The target is an MmcQ/YjbR family DNA-binding protein from Undibacterium.

Target sequence: MDFNLARDFCSRLPGAVVETKWGSDLVFSVGKKMFAVSWLRDDVLRNFSFKVEDQRFLEFTDRPHIVPAPYMARAKWIQVVDAMAMSDAEALELLQASYNLIFSRLTKKLQREITHE

Starting minibinder, 69 residues: NEEDEELLDEILSILDDMEEVFEMIEDFFEEAQEGKVSEEEFEYRMEYFFESFMEIVKRAIKILKKALR

Modelled complex:
Amino acid sequence: MDFNLARDFCSRLPGAVVETKWGSDLVFSVGKKMFAVSWLRDDVLRNFSFKVEDQRFLEFTDRPHIVPAPYMARAKWIQVVDAMAMSDAEALELLQASYNLIFSRLTKKLQREITHE
Amino acid sequence: NEEDEELLDEILSILDDMEEVFEMIEDFFEEAQEGKVSEEEFEYRMEYFFESFMEIVKRAIKILKKALR
């Protein structure tokens, strides 16, 4: 998983906002709700965290280089701590899924505003 | 009617956000009790939780005022 490719992908999702929080975390949000977080240190993205479906959480956290996201395990966020944890294709699919999970929890009015419906 | 549906949607969204923030707070305090959190990180996370909670309260007040009119 290329963390720079993941950052670019998340930044291009509809209504995505990127900001730095908690000192050095890049936080990706839609409708003011986070859907991905990456630790940026020395201009290098060190990990990538995002939400997964509840029923798949243990599947992912059983893999090498994937752990429950710190402080967000109950919310079923995983943290990819090494680029070797998954392919780019799987990573982008899962990041899209994280976005969709968070987007679906927004009000219908806000969803329509973001998609221009 | 459409206004009632939008109001209910907003209320449900607020309740979902509250539950999510409380779950994150619970996870955070469990890790802090285990000594896994530095003082600097504790301060940053507490600020985030407070801001998130205050935003939810402001939304709840706005919605309650609409519902009582």

Every structure and outcome here is a computational prediction, with no lab measurement behind it.

## Position 44

Tyr44, in the binder's second helix, rests against the target's Trp22 and Gly23. How should Tyr44Leu rank against the starting design? Far above it in predicted binding, so it becomes the current lead. Leucine touches only Trp22, and binder Asp16 gains a salt bridge to target Arg105. A compact hydrophobic side chain may fit beside the tryptophan more easily than a long aromatic one.

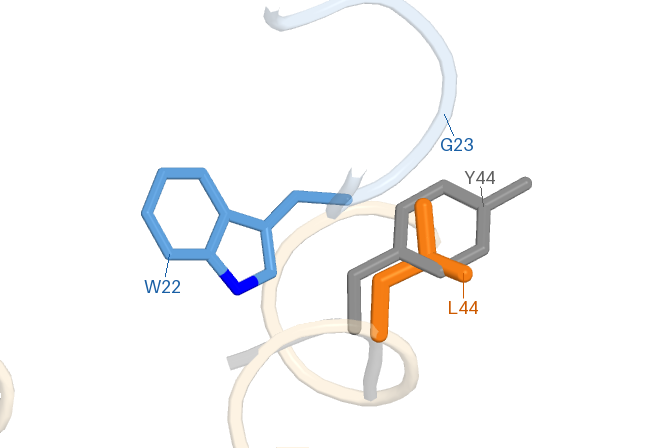
Tyr44Leu beside target Trp22 and Gly23, with the old side chain gray, the new one orange and target residues blue. The close-ups each come from a single predicted structure, whose polar contacts are dashed; the text goes by what most predictions agree on, which may be fewer bonds.

## Position 27

Asp27, in the binder's first helix, touches target Tyr71, hydrogen-bonds to the backbone of Ala73 and Arg74, and forms a salt bridge with Arg74. Does Asp27Gln gain or lose affinity? It is predicted to lose affinity, and the lead stays. Glutamine keeps the hydrogen bonds but, being neutral, gives up the salt bridge, which is the likely cost.

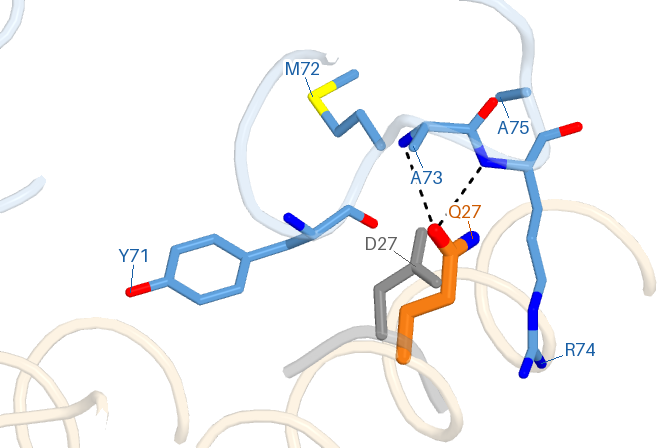
Asp27Gln with target residues Tyr71 through Ala75.

## Position 48

Tyr48, in the binder's second helix, lies against target Trp22. What does Tyr48Ile do to the strength of the complex? It greatly weakens the modelled complex, leaving no reliable binding arrangement. Short, branched isoleucine may be unable to replace the ring's broad surface against the tryptophan.

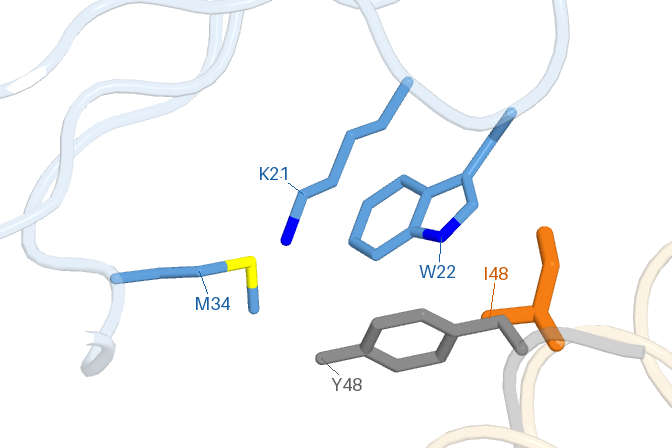
Tyr48Ile near target Lys21, Trp22 and Met34.

## Positions 27 and 31

Binder Asp27 holds the target's Arg74 and nearby backbone, while Glu31, a turn further on, touches target Tyr71 and hydrogen-bonds to its backbone. Do Asp27Ser and Glu31Ser together give better affinity than the current lead? No, predicted affinity is much poorer. Both serines still touch Tyr71, but the salt bridge and hydrogen bonds of the old residues vanish. Serine is probably too short to make them, though the blame cannot be divided between the mutations.

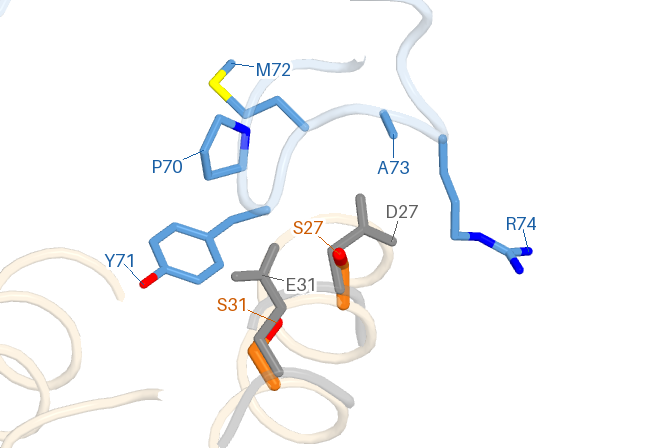
Asp27Ser and Glu31Ser with target residues Pro70 through Arg74.

## Positions 23 and 31

In the binder's first helix, Glu23 leans on target Arg74, and Glu31 meets the target's Tyr71 and its backbone. How does a design with Glu23Lys and Glu31Leu stack up against the current lead? It comes out ahead in the prediction, and both mutations are carried forward.

Lys23 touches target Arg74 and Ala75, Leu31 covers Pro70 and Tyr71, and binder Asp27 adds a hydrogen bond to the target's Met72 backbone. Leucine plausibly suits those two rings well enough to offset its lost hydrogen bond, but neither mutation is tested alone.

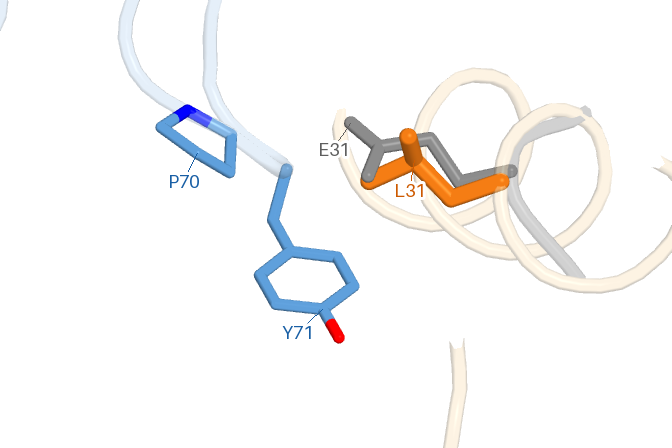
Glu31Leu beside target Pro70 and Tyr71.

## Positions 26 and 37

Binder Glu26 lies along target Arg74 and forms a salt bridge with it, while Val37, in the loop between the binder's helices, grazes target Tyr71. Where should Glu26Leu with Val37Met rank? About level with the current lead in predicted binding, so neither is kept. Leu26 touches Arg74 without the charge pairing, and Met37 settles against Tyr71. A loss and a gain may cancel, or both may matter little.

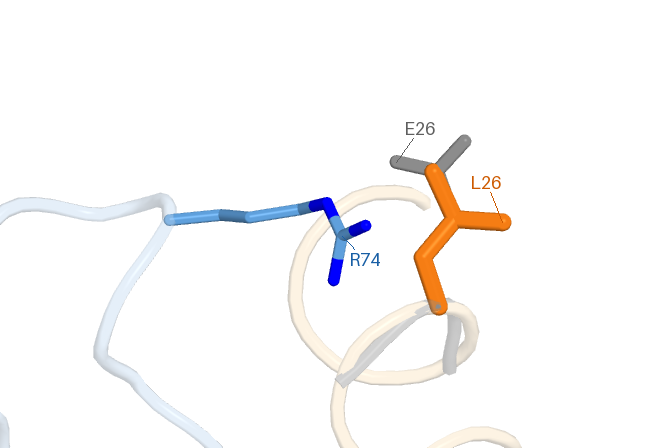
Glu26Leu beside target Arg74.

## Positions 13 and 20

In the binder's first helix, Ser13 sits at the fringe of target Lys33, Arg105 and Thr107, and Glu20 forms a salt bridge with Arg105. Does pairing Ser13Thr with Glu20Lys gain or lose affinity? The predicted loss is large, and the binder cannot be placed with confidence. Lysine would bring a positive charge up to Arg105, and threonine might crowd its neighbors, so either could be responsible.

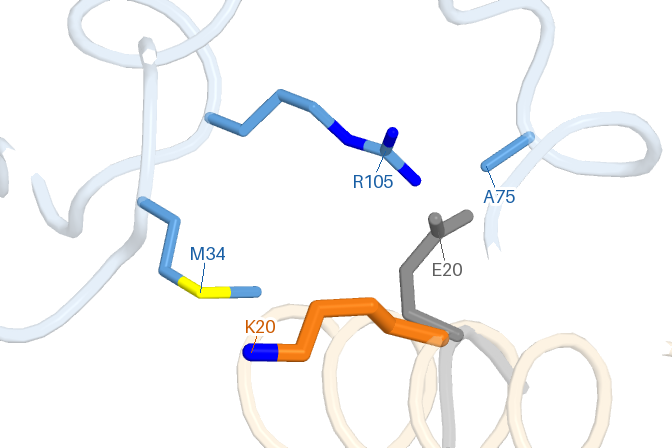
Glu20Lys laid onto the earlier design's pose, near target Met34, Ala75 and Arg105.

## Position 41

Glu41, in the binder's second helix, touches target Tyr71 and hydrogen-bonds to it. What does Glu41Gln do to the complex? It strengthens the modelled complex, and this design becomes the current lead. Glutamine bonds instead to the backbone of target Trp22, and binder Met24 gains contact with target Met34. The amide is about the size of the old acid but can donate hydrogen bonds, which may explain the new partner.

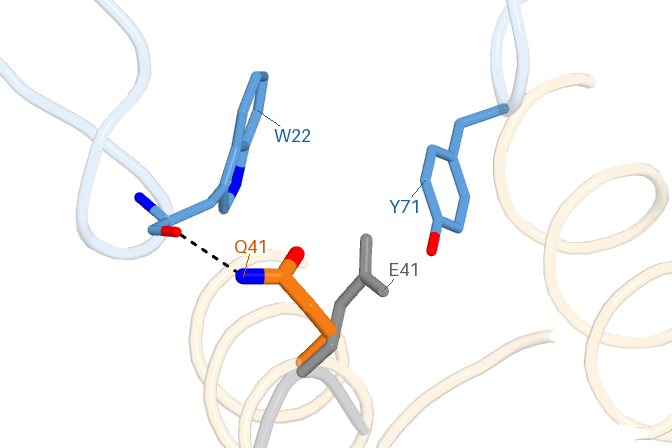
Glu41Gln with target Trp22 and Tyr71.

## Arginine at position 41

Binder Gln41 now hydrogen-bonds to the target's Trp22 backbone. Does Gln41Arg offer better affinity? No, computed affinity is far poorer. Arginine trades that bond for a salt bridge with target Asp25, while binder Arg45 loses its own bridge to Asp25 and binder Asp16 loses its bridge to target Arg105. The new arginine seems to take over a partner that was already served.

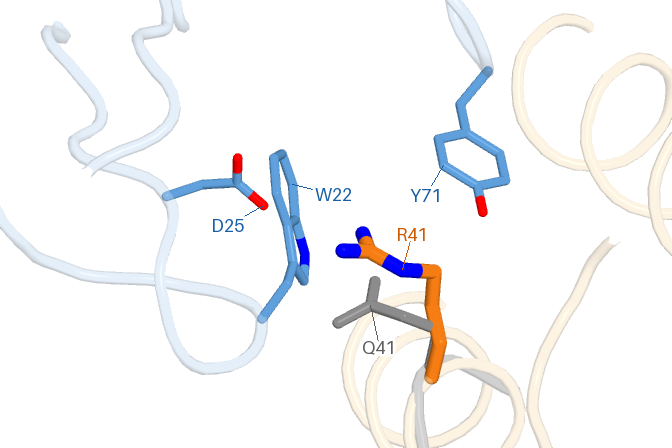
Gln41Arg with target Trp22, Asp25 and Tyr71.

## Positions 23 and 45

Binder Lys23 touches target Arg74 and Ala75. Arg45, in the second helix, rests against target Trp22 and Tyr71 and pairs with Asp25. How does Lys23Asp with Arg45Lys compare with the current lead? It is predicted to fall behind. Asp23 no longer reaches Ala75, and Lys45 keeps both aromatic contacts but misses Asp25. Shorter reach at either position could account for the drop.

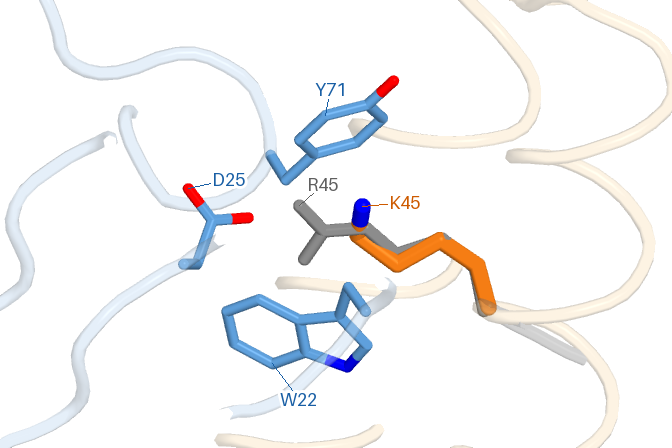
Arg45Lys with target Trp22, Asp25 and Tyr71.

## Position 51

Glu51, in the binder's second helix, has no consistent contact with the target. How should Glu51Arg rank? Level with the current lead in the prediction, and it is not adopted. Arginine finds no lasting partner either, which probably explains why reversing the charge matters so little.

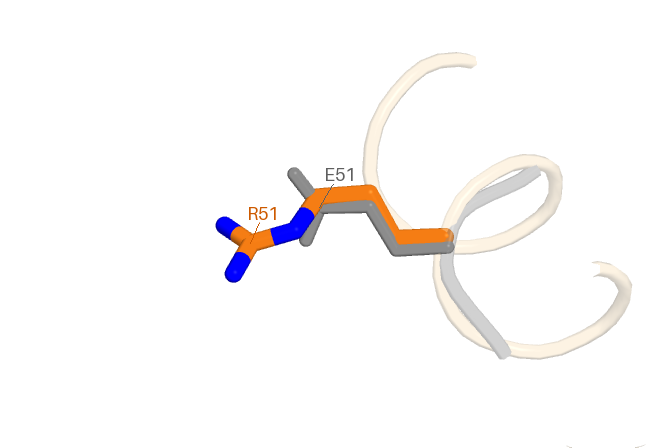
Glu51Arg, with no target residue close enough to be drawn.

## Tyrosine at position 41

Binder Gln41 has its hydrogen bond to the target's Trp22 backbone. Does Gln41Tyr gain or lose affinity? It loses a great deal of predicted affinity. Tyrosine touches target Trp22 and Tyr71, but the hydrogen bond goes, as do the salt bridges from binder Arg45 to target Asp25 and from Asp16 to Arg105. Like arginine, it may be too bulky to sit here without disturbing its neighbors.

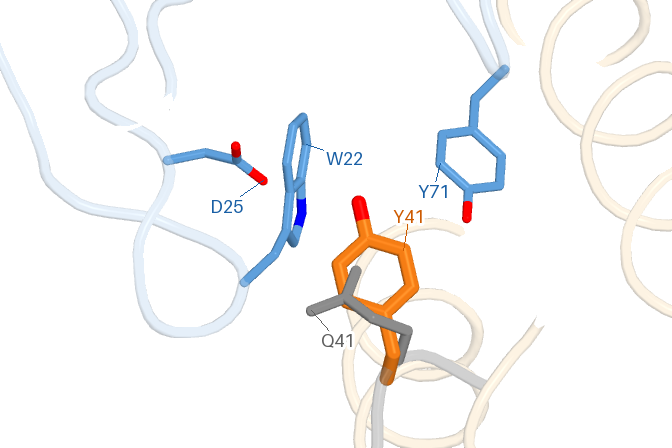
Gln41Tyr with target Trp22, Asp25 and Tyr71.

## Asparagine at position 27

Binder Asp27 pairs with target Arg74 and hydrogen-bonds to the backbone of Met72, Ala73 and Arg74. What does Asp27Asn do to the strength of the complex? It weakens it in the model. Asparagine keeps the bonds to Ala73 and Arg74 but loses the one to Met72, along with the salt bridge. Because its shape is so close to aspartate's, this points to the charged carboxylate as the feature that matters.

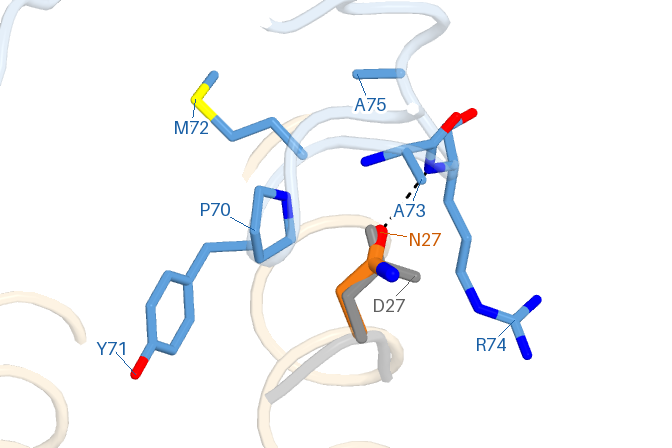
Asp27Asn with target residues Pro70 through Ala75.

## Positions 27 and 30

Binder Asp27 and Glu30 both form salt bridges with target Arg74, and Asp27 also holds the adjoining backbone. Do Asp27Glu and Glu30Lys give better affinity than the current lead? No, predicted affinity is far poorer, and no dependable pose emerges. Glu27 keeps the charge but may be too long for the backbone bonds, while Lys30 could repel Arg74. The two effects cannot be separated.

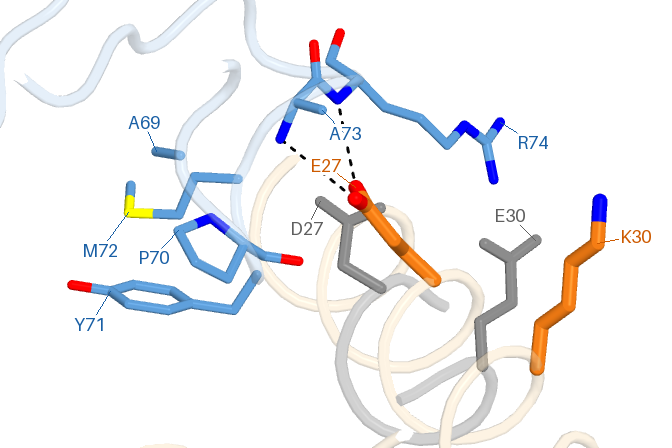
Asp27Glu and Glu30Lys with target residues Ala69 through Arg74.

## Position 36

Lys36, in the binder's connecting loop, only brushes target Tyr71. How does Lys36Ile stack up against the current lead? Far behind in predicted binding. Isoleucine makes no stable target contact, and binder Met24 loses touch with target Met34. These small changes do not explain so large a drop, though a branched side chain might distort the loop.

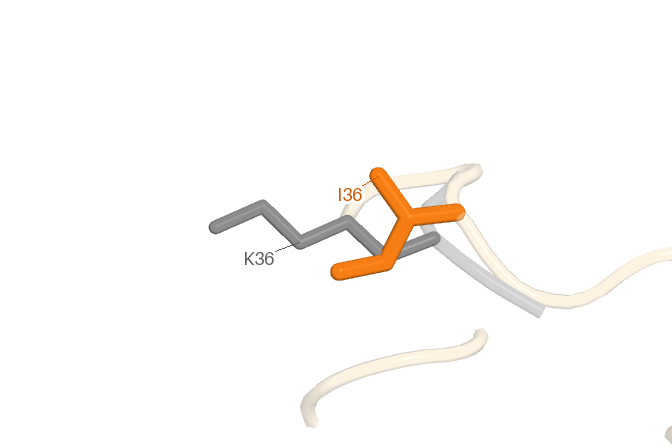
Lys36Ile, with no target residue near enough to be drawn.

## Position 24

Met24, in the binder's first helix, nestles among target Trp22, Met34 and Met72. Where should Met24Ile rank? Far below the current lead in computed binding. Isoleucine retains only Met72, and binder Tyr48 loses contact with target Lys21. Hydrophobicity alone seems insufficient, as it probably takes methionine's length and flexibility to reach all three partners.

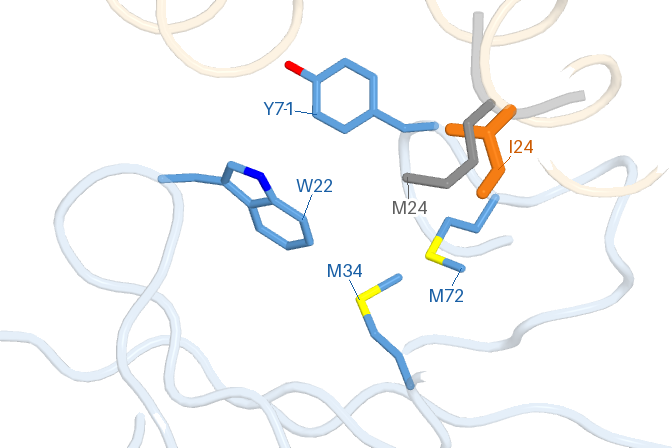
Met24Ile with target Trp22, Met34, Tyr71 and Met72.

## Positions 13 and 27

Binder Ser13 skims target Lys33, Arg105 and Thr107, while Asp27 grips target Arg74 and the backbone before it. Does Ser13Gln with Asp27Gln gain or lose affinity? It suffers a large predicted loss, with no trustworthy pose. Asp27Gln alone did less harm to an earlier lead, so a larger residue at 13 may add to the damage. That would fit the Ser13Thr design, but position 13 is never changed by itself.

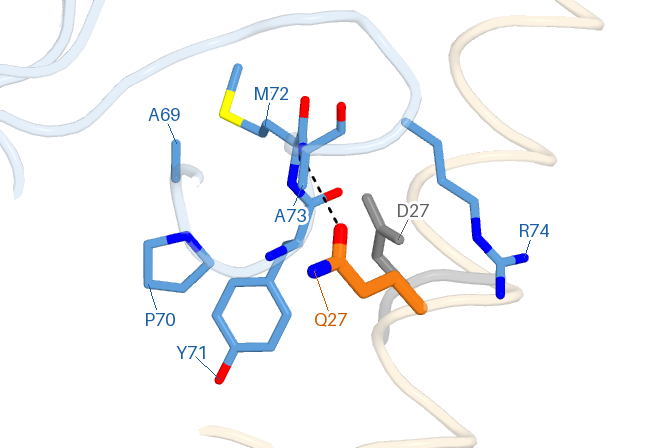
Asp27Gln with target residues Ala69 through Arg74.

## Serine at 27, alanine at 31

Binder Asp27 supplies backbone hydrogen bonds and a salt bridge to target Arg74, and Leu31 covers target Pro70 and Tyr71. What do Asp27Ser and Leu31Ala do to the complex? They weaken it greatly in the prediction. Ser27 loses the salt bridge and bonds only to the Arg74 backbone, while Ala31 loses Pro70. Shortening both side chains likely leaves this stretch of the target poorly held.

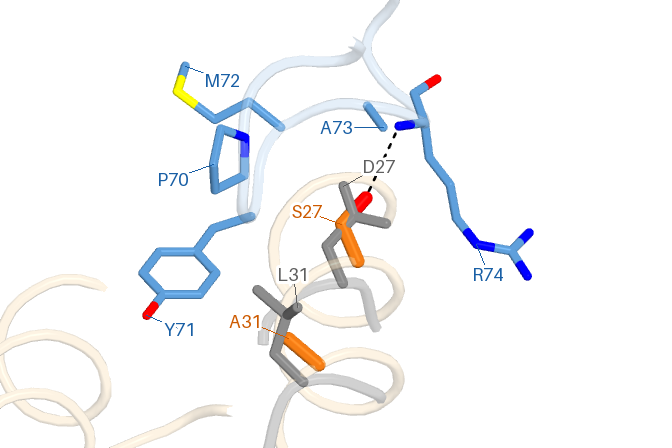
Asp27Ser and Leu31Ala with target residues Pro70 through Arg74.

## Position 10

Glu10, early in the binder's first helix, makes only glancing contact with target Thr107. Does Glu10Ala improve on the current lead's affinity? No, predicted affinity is about equal, and the lead stays. Alanine grazes Thr107 too, and binder Glu20 regains a salt bridge to target Arg105. The glutamate at 10 appears to contribute little.

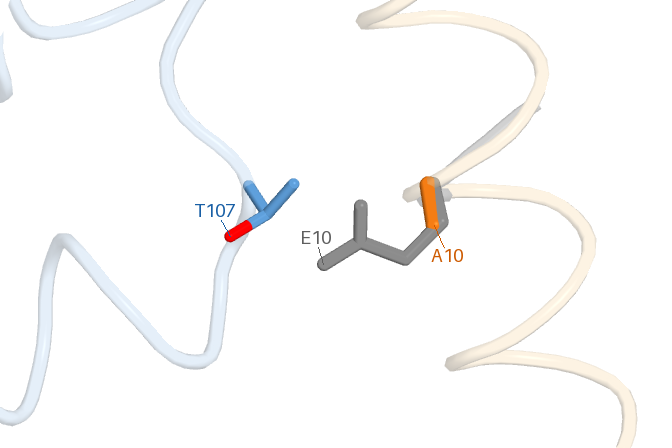
Glu10Ala beside target Thr107.

## The design and its target

The best design carries Glu23Lys, Glu31Leu, Glu41Gln and Tyr44Leu. It is predicted to bind far better than the starting design, with a confidently modelled interface.

Final sequence: NEEDEELLDEILSILDDMEEVFKMIEDFFELAQEGKVSEEQFELRMEYFFESFMEIVKRAIKILKKALR

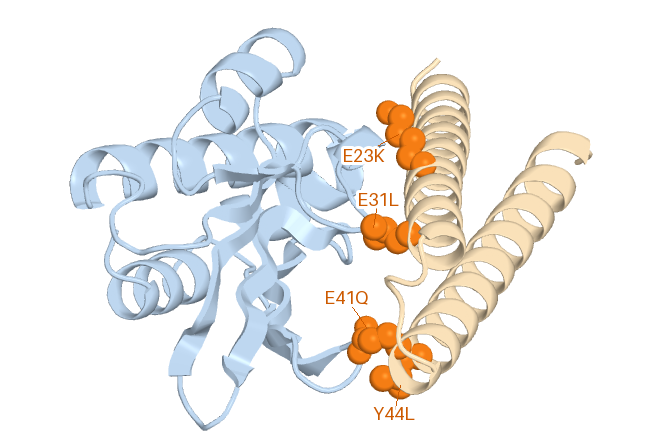
The whole final complex, with the target pale blue, the binder pale orange and side chains that differ from the start as orange spheres.

Around the target's Pro70 to Arg74 stretch, the predictions favor aspartate at binder position 27, where it combines a salt bridge with backbone hydrogen bonds. Both neutral amides fare worse there. Leu31 and Lys23 are favored as a pair, and Glu26 and Glu30 add salt bridges to Arg74, although the one from Glu26 may be dispensable.

Around target Trp22, the predictions favor closely fitted side chains on the binder: long, flexible methionine at 24, compact leucine at 44 and tyrosine at 48. Position 41 does best with glutamine, which bonds to the target's backbone and leaves Asp25 to binder Arg45. Further along, binder Asp16 and Asp17 pair with target Arg105 and Lys33, and Asp9 meets Thr107 and the Lys108 backbone, though none of the three is tested by mutation.

The predictions argue against isoleucine at 24, 36 or 48, and against arginine or tyrosine at 41. With less certainty, since these come only in paired mutations, they also disfavor enlarging Ser13, shrinking 27 and 31 together, and putting lysine at 20 or 30, where it would face a target arginine. Positions 10 and 51 look tolerant, with little gained from the changes tried.